A largely helical surface that mixes small alanines and greasy leucines with charged lysines and glutamate poses a double problem: a binder has to cover the nonpolar patches without stranding the charges beside them. Here that surface belongs to an AlpA family phage regulatory protein from Sutterellaceae, and the binder is a 126-residue nanobody. All structures and all effects of sequence changes are computed rather than measured.

Target sequence: MTKKLFYRASEAQEHTALARSTFYAYIAKGLLPPPIKVGDRASAWLVSEIVAVNKARILGKTNEEIKALVSTLVEARSHMEGDADE

Starting nanobody: QVQLVESGGGLVQPGGSLRLSCAASGFTFYPGYILTMGWFRQAPGQGLEAVAAIDVFRGTTYYADSVKGRFTISRDNSKNTLYLQMNSLRAEDTAVYYCAATVILAGLNPGEYDYWGQGTLVTVSS

Computed backbone of the complex, before any changes:
Amino acid sequence: MTKKLFYRASEAQEHTALARSTFYAYIAKGLLPPPIKVGDRASAWLVSEIVAVNKARILGKTNEEIKALVSTLVEARSHMEGDADE
Amino acid sequence: QVQLVESGGGLVQPGGSLRLSCAASGFTFYPGYILTMGWFRQAPGQGLEAVAAIDVFRGTTYYADSVKGRFTISRDNSKNTLYLQMNSLRAEDTAVYYCAATVILAGLNPGEYDYWGQGTLVTVSS
């Protein structure tokens, strides 16, 4: 099976185990990565970014450490050079 | 799958230099896959010791005190390769050196690393 690259909003919420309101509040607080646009009216979350944040929470990272991780993930997006079809 | 393969180990005299390489495949150094890479080592009869780590995108480096000023960690963006330049080698640097990688921001704690190479032996001896 090819690894899934994108989550839609409901999938991202499910894989973080957060209620919808908390999920979006965490994005606003920098505790989850914001979505990317995959079309004119379509947004998605990178599976790899959700997995990284989940791992950081499992390891007991603080909110400040998670915000630093999220900031780094977002910054790293500008260094991607290909389509998300790996 | 993610694979890390070390090379460049060997026998060297005290005061000499070696450059270790770690070829990475099965992932990219770009967002969402690997954010930190590092070098760890294990001497005979000893536990695993951190050597150096680097933030793949921001380039921030971390060094164990025992190697500061002598070793330099770096990476080549175009070749998906991590390096360890080891100068002024001492007998106590003799160890198997492992390349490691993780999907989070990490430092010198081996428990944070997901992916490990098989190691390359460095022997510093007269």

Numbering runs sequentially along each chain and follows no antibody scheme. Each swap is made in the nanobody's binding loops (CDR1, CDR2 or CDR3), and each variant is compared with the parent sequence, meaning the best design so far.

Binder Ile104, in CDR3, rests against target Ala52 and Lys55. What does p.Ile104Val do to affinity for the target?

Prediction: It lowers affinity, so the parent sequence stays. Val104 keeps the contact with target Lys55 but loses Ala52, and the nanobody shifts position. Valine is one carbon shorter and probably cannot fill the same space.

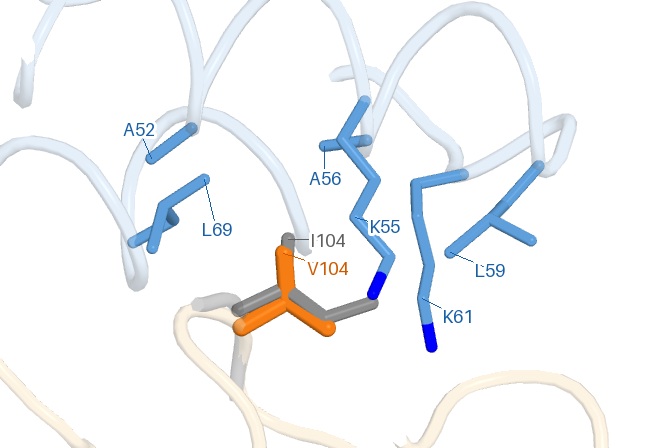
The p.Ile104Val swap, with the old side chain gray, the new one orange, and target residues including Ala52, Lys55 and Leu69 blue. Dashes in these pictures mark polar contacts in a single prediction; the discussion ignores those that don't recur across predictions.

In the binder's CDR2, Asp55 has no consistent target contact, while Phe57 lies against target Ala76 and His79. Briefly, how does p.Asp55Asn/p.Phe57Leu affect binding?

Prediction: It improves binding, and this variant becomes the parent sequence. Binder Asn55 also lacks a steady partner, and Leu57 meets the same two target residues. Leucine may fit there more easily, or removing a charge may help the loop, but neither swap is tested alone.

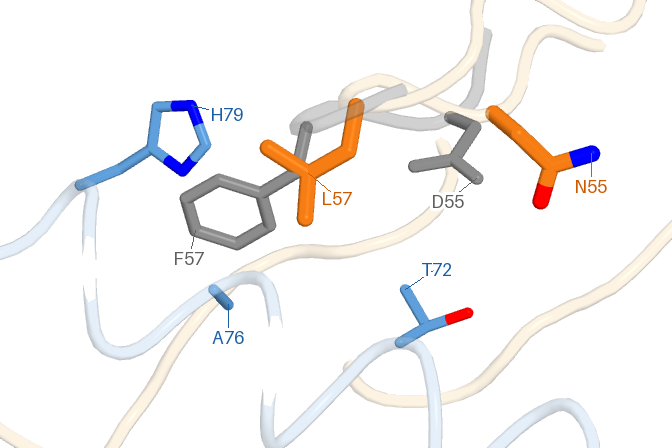
The p.Asp55Asn/p.Phe57Leu swaps, with target Thr72, Ala76 and His79.

Binder Tyr33, in CDR1, now contacts target Ala76 and Met80. If p.Tyr33Phe were the only difference from the parent sequence, would binding remain the same?

Prediction: Yes, about the same, and tyrosine is kept. Phe33 settles against target Ser48 instead, which suggests that neither the hydroxyl nor one exact placement of the ring is essential.

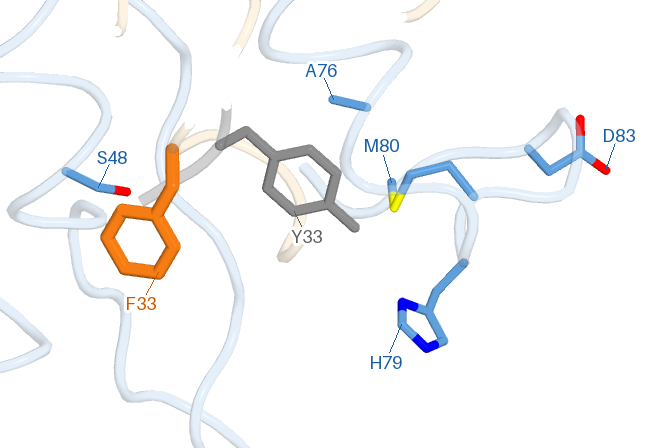
The p.Tyr33Phe swap, with target Ser48, Ala76, His79 and Met80.

Binder Asp114, in CDR3, lies against target Lys55 and forms a salt bridge with it. What is the expected effect of p.Asp114Trp on binding?

Prediction: It is expected to diminish binding greatly, and aspartate stays. No reliable bound arrangement emerges. Tryptophan removes the negative charge that pairs with the lysine and adds a bulky ring, either of which could disrupt the site.

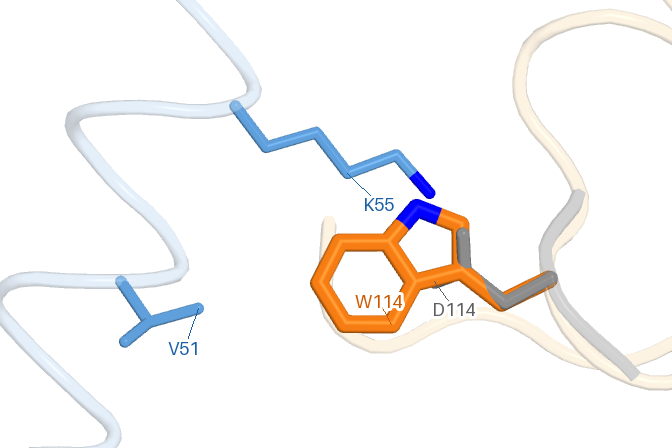
The p.Asp114Trp variant laid onto the parent pose, with target Val51 and Lys55.

Binder Tyr33 presents an aromatic ring to target Ala76 and Met80. In which direction does p.Tyr33Leu shift affinity?

Prediction: Neither; affinity is likely about unchanged, and the swap is not kept. Leu33 only grazes target Ser48, while the nanobody shifts and its Pro31 comes to rest on target Met80. That rearrangement may make up for the missing ring.

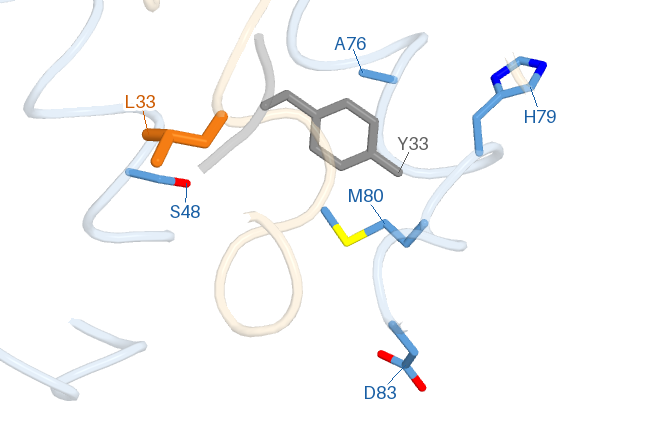
The p.Tyr33Leu swap, with target Ser48, Ala76, His79 and Met80.

In the current parent sequence, Ile104 sits among target Ala52, Lys55 and Leu69. What does p.Ile104Met do to affinity?

Prediction: It lowers affinity sharply, so isoleucine remains. The nanobody cannot be placed on the target with confidence. Methionine is also nonpolar, but it is longer, unbranched and more flexible, so shape appears to matter here as well as greasiness.

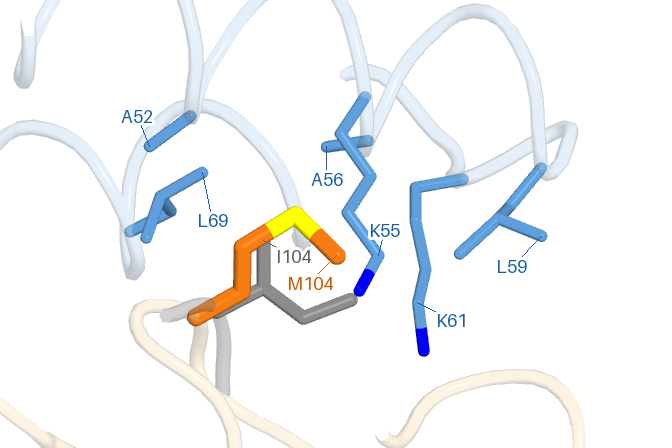
The p.Ile104Met variant laid onto the parent pose, with target Ala52, Lys55, Leu59 and Leu69.

Binder Gly111, in CDR3, just brushes target Leu59. In brief, what does p.Gly111Ser mean for binding?

Prediction: It has no meaningful effect, and the parent sequence is unchanged. Ser111 makes the same glancing contact. At this edge of the interface, a small polar side chain seems to find neither a partner nor an obstacle.

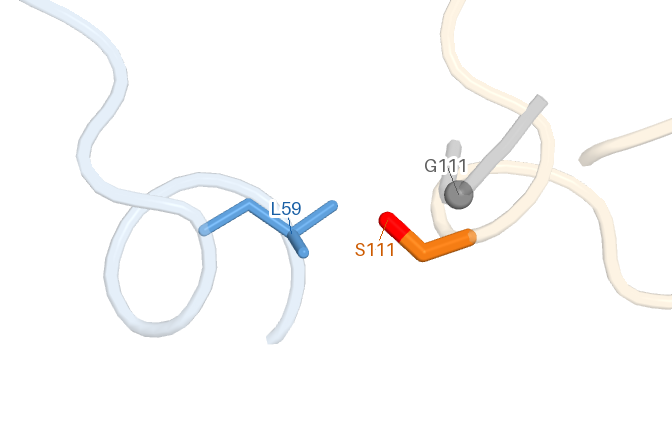
The p.Gly111Ser swap, with target Leu59.

Binder Pro31, in CDR1, touches target Leu5 and makes a backbone hydrogen bond to target Ser48, while binder Leu57 covers target Ala76 and His79. If p.Pro31Gly/p.Leu57Arg were the only difference from the parent sequence, would binding remain the same?

Prediction: No, it would decrease greatly, and neither swap is carried forward. The modelled complex is too uncertain to show new contacts. Glycine may loosen CDR1, and arginine puts a charge where a nonpolar side chain sat, but their effects cannot be separated.

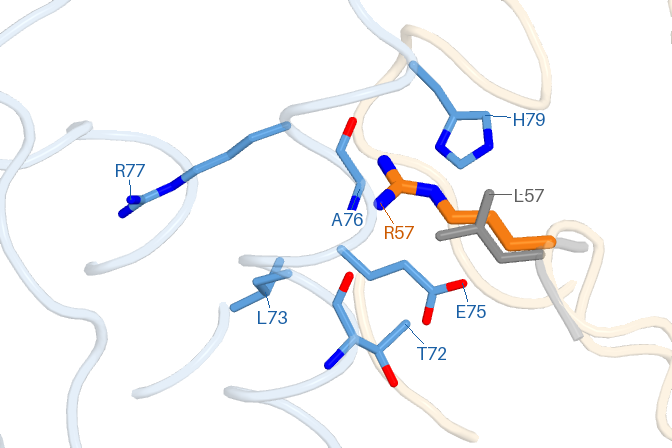
The p.Leu57Arg swap of this variant laid onto the parent pose, with target Glu75, Ala76, Arg77 and His79.

Binder Leu57 leans on the target helix at Ala76 and His79. What effect is p.Leu57Asn expected to have on binding?

Prediction: It is expected to weaken binding severely, so leucine stays. No dependable binding mode is found. Asparagine is close to leucine in size but polar, which suggests that this patch needs the nonpolar cover that leucine or phenylalanine supplies.

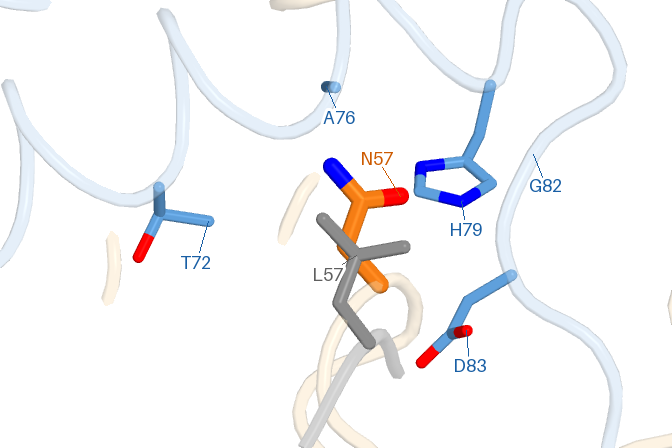
The p.Leu57Asn swap, with target Thr72, Ala76 and His79.

Binder Gly32, in CDR1, makes only faint contact with target Ser48. Which way does p.Gly32Leu move affinity?

Prediction: Neither way; affinity likely holds steady, and glycine is retained. Leu32 hardly engages target Ser48 either. Elsewhere, binder Tyr33 gains a contact with target Glu49, and binder Arg58 loses its hydrogen bond to target Ser71. These changes may offset each other.

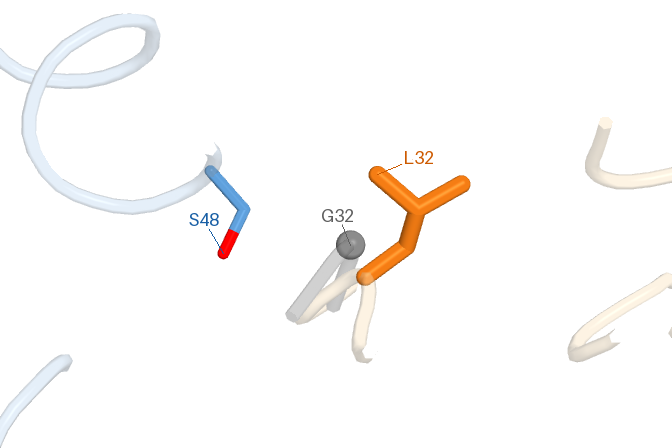
The p.Gly32Leu swap, with target Ser48.

Binder Val103, in CDR3, sits against target Ala52. What does p.Val103Ile do to affinity?

Prediction: It raises affinity, and the swap joins the parent sequence. Ile103 contacts the same alanine, so no new partner explains the gain. Isoleucine keeps valine's branching and adds a carbon, which may better fill the room beside so small a target residue.

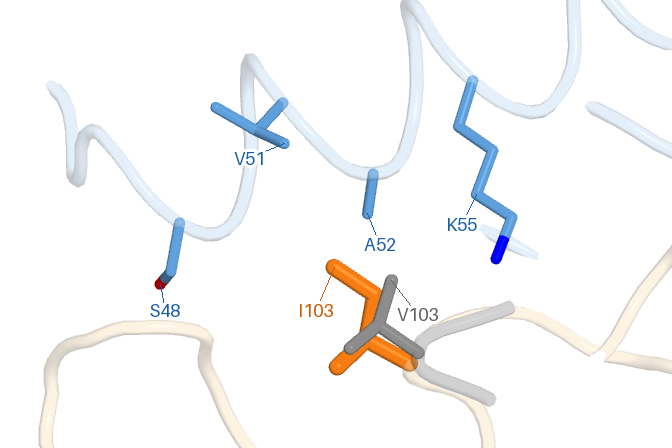
The p.Val103Ile swap, with target Ser48, Val51, Ala52 and Lys55.

Binder Gly111 still only skims target Leu59. Briefly, how does p.Gly111Ala affect binding?

Prediction: It has no appreciable effect, and glycine stays. Ala111 lightly brushes target Lys55 and Leu59. As with serine, a small side chain appears to be tolerated without adding useful contact.

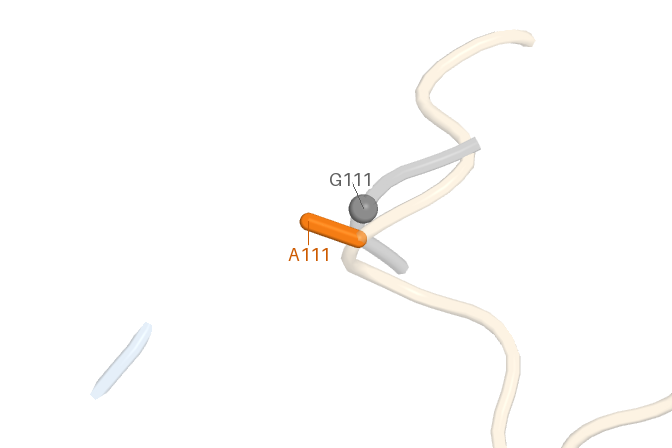
The p.Gly111Ala swap, with no target residue close enough to be drawn.

Binder Pro31 now has just a marginal contact with target Ser48. If p.Pro31Ser were the only difference from the parent sequence, would binding remain the same?

Prediction: No, it would increase, and this variant becomes the parent sequence. Ser31 itself still only grazes target Ser48, but its neighbor Tyr30 now lies against target Lys4 and Leu5. Binder Phe29 gives up its contact with that leucine, and binder Tyr33 loses a hydrogen bond to the backbone of target His79. Removing proline's backbone constraint may let CDR1 settle more favorably.

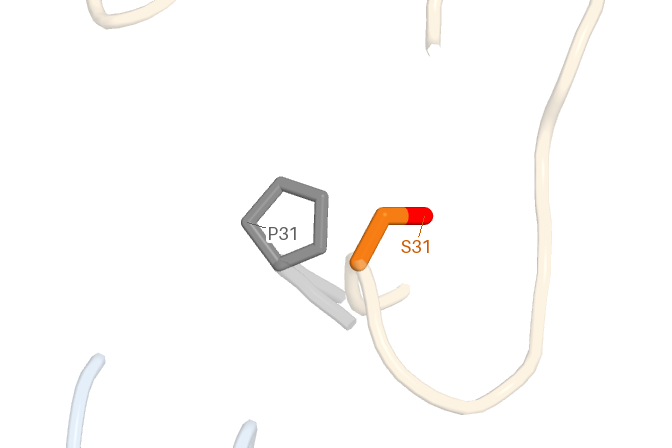
The p.Pro31Ser swap, with no target residue near enough to be shown.

Binder Ile104 continues to contact target Ala52, Lys55 and Leu69. What is the expected effect of p.Ile104Leu on binding?

Prediction: It is expected to diminish binding, so isoleucine is kept. Leu104 touches the same residues, and the contacts alone do not explain the loss. Together with valine and methionine, the result suggests that both isoleucine's size and its branch near the backbone suit this spot.

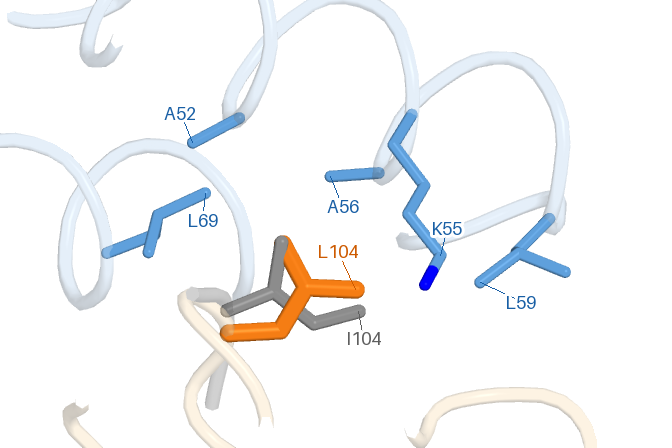
The p.Ile104Leu swap, with target Ala52, Lys55, Leu59 and Leu69.

Binder Tyr30 lies along target Lys3, Lys4 and Leu5, and binder Ile103 rests on target Ala52. In which direction does p.Tyr30Glu/p.Ile103Val shift affinity?

Prediction: Downward; affinity likely drops steeply, and the parent sequence stands. No trustworthy bound structure results. Valine at binder position 103 ranks below isoleucine in the earlier comparison, and glutamate probably cannot replace the broad surface of a tyrosine ring, even beside lysines. Since the swaps come together, the share due to each is unknown.

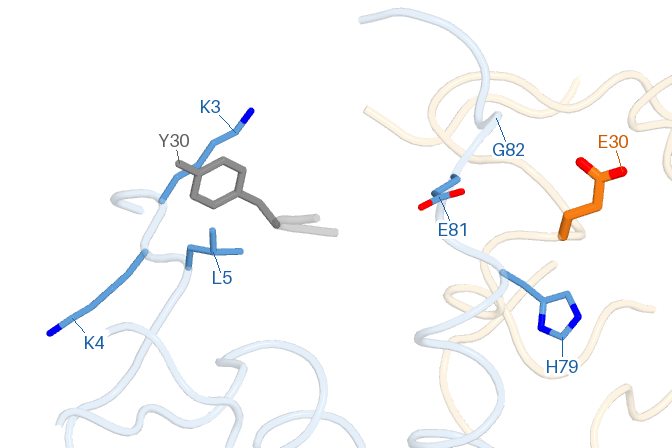
The p.Tyr30Glu swap of this variant laid onto the parent pose, with target Lys3, Lys4, Leu5 and His79.

Binder Tyr113, in CDR3, has only slight contact with target Lys55. What does p.Tyr113His do to affinity?

Prediction: It lowers affinity greatly, and tyrosine stays. The nanobody's placement becomes uncertain, which so slight a contact does not explain. The tyrosine may support the loop shape that positions its neighbors, Glu112 and Asp114.

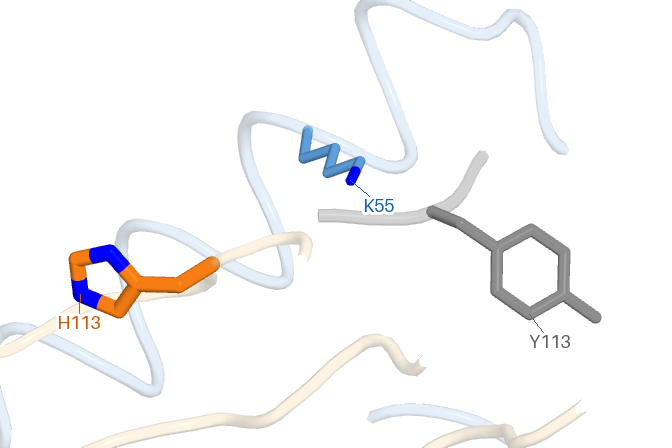
The p.Tyr113His variant laid onto the parent pose, with target Lys55.

The best design of the series carries p.Pro31Ser/p.Asp55Asn/p.Phe57Leu/p.Val103Ile. It is predicted to bind far better than the starting nanobody, and its interface is modelled with confidence.

Final nanobody: QVQLVESGGGLVQPGGSLRLSCAASGFTFYSGYILTMGWFRQAPGQGLEAVAAINVLRGTTYYADSVKGRFTISRDNSKNTLYLQMNSLRAEDTAVYYCAATIILAGLNPGEYDYWGQGTLVTVSS

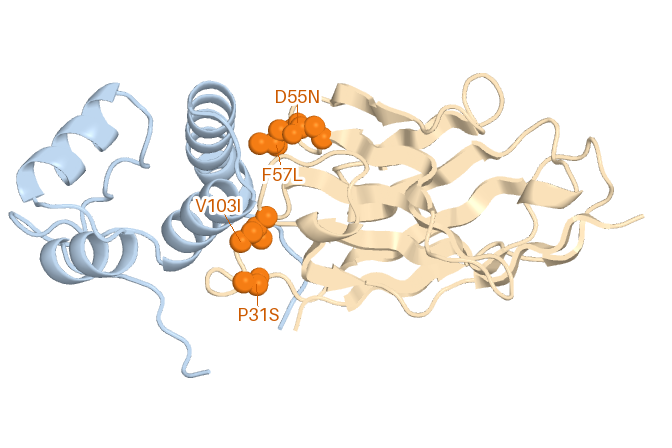
The whole final complex, with the target pale blue, the binder pale orange, and side chains that differ from the start as orange spheres.

Against this target, the predictions favor closely fitted nonpolar side chains along the helices. In CDR3, that means isoleucine rather than valine at 103, against target Ala52, and isoleucine at 104, among target Ala52, Lys55 and Leu69. In CDR2, it means a nonpolar residue such as leucine at 57, over target Ala76 and His79. Binder Leu35 and Leu105 extend this cover across target Ala68, Leu69, Thr72 and Leu73, although neither is varied.

Around that core, the modelled interface pairs opposite charges: binder Asp114 with target Lys55, binder Glu112 with target Lys61, and binder Arg58 with target Glu75. Only the first pair is probed by a swap. In CDR1, the predictions favor serine over proline at 31, with binder Tyr30 lying on the target's N-terminal loop. Binder positions 32, 33 and 111 tolerate the swaps tried but gain nothing from them.

The changes to avoid in the binder, by these predictions, are valine, leucine and especially methionine at 104, polar asparagine at 57, histidine at 113 and tryptophan at 114. The combinations p.Pro31Gly/p.Leu57Arg and p.Tyr30Glu/p.Ile103Val are also strongly disfavored.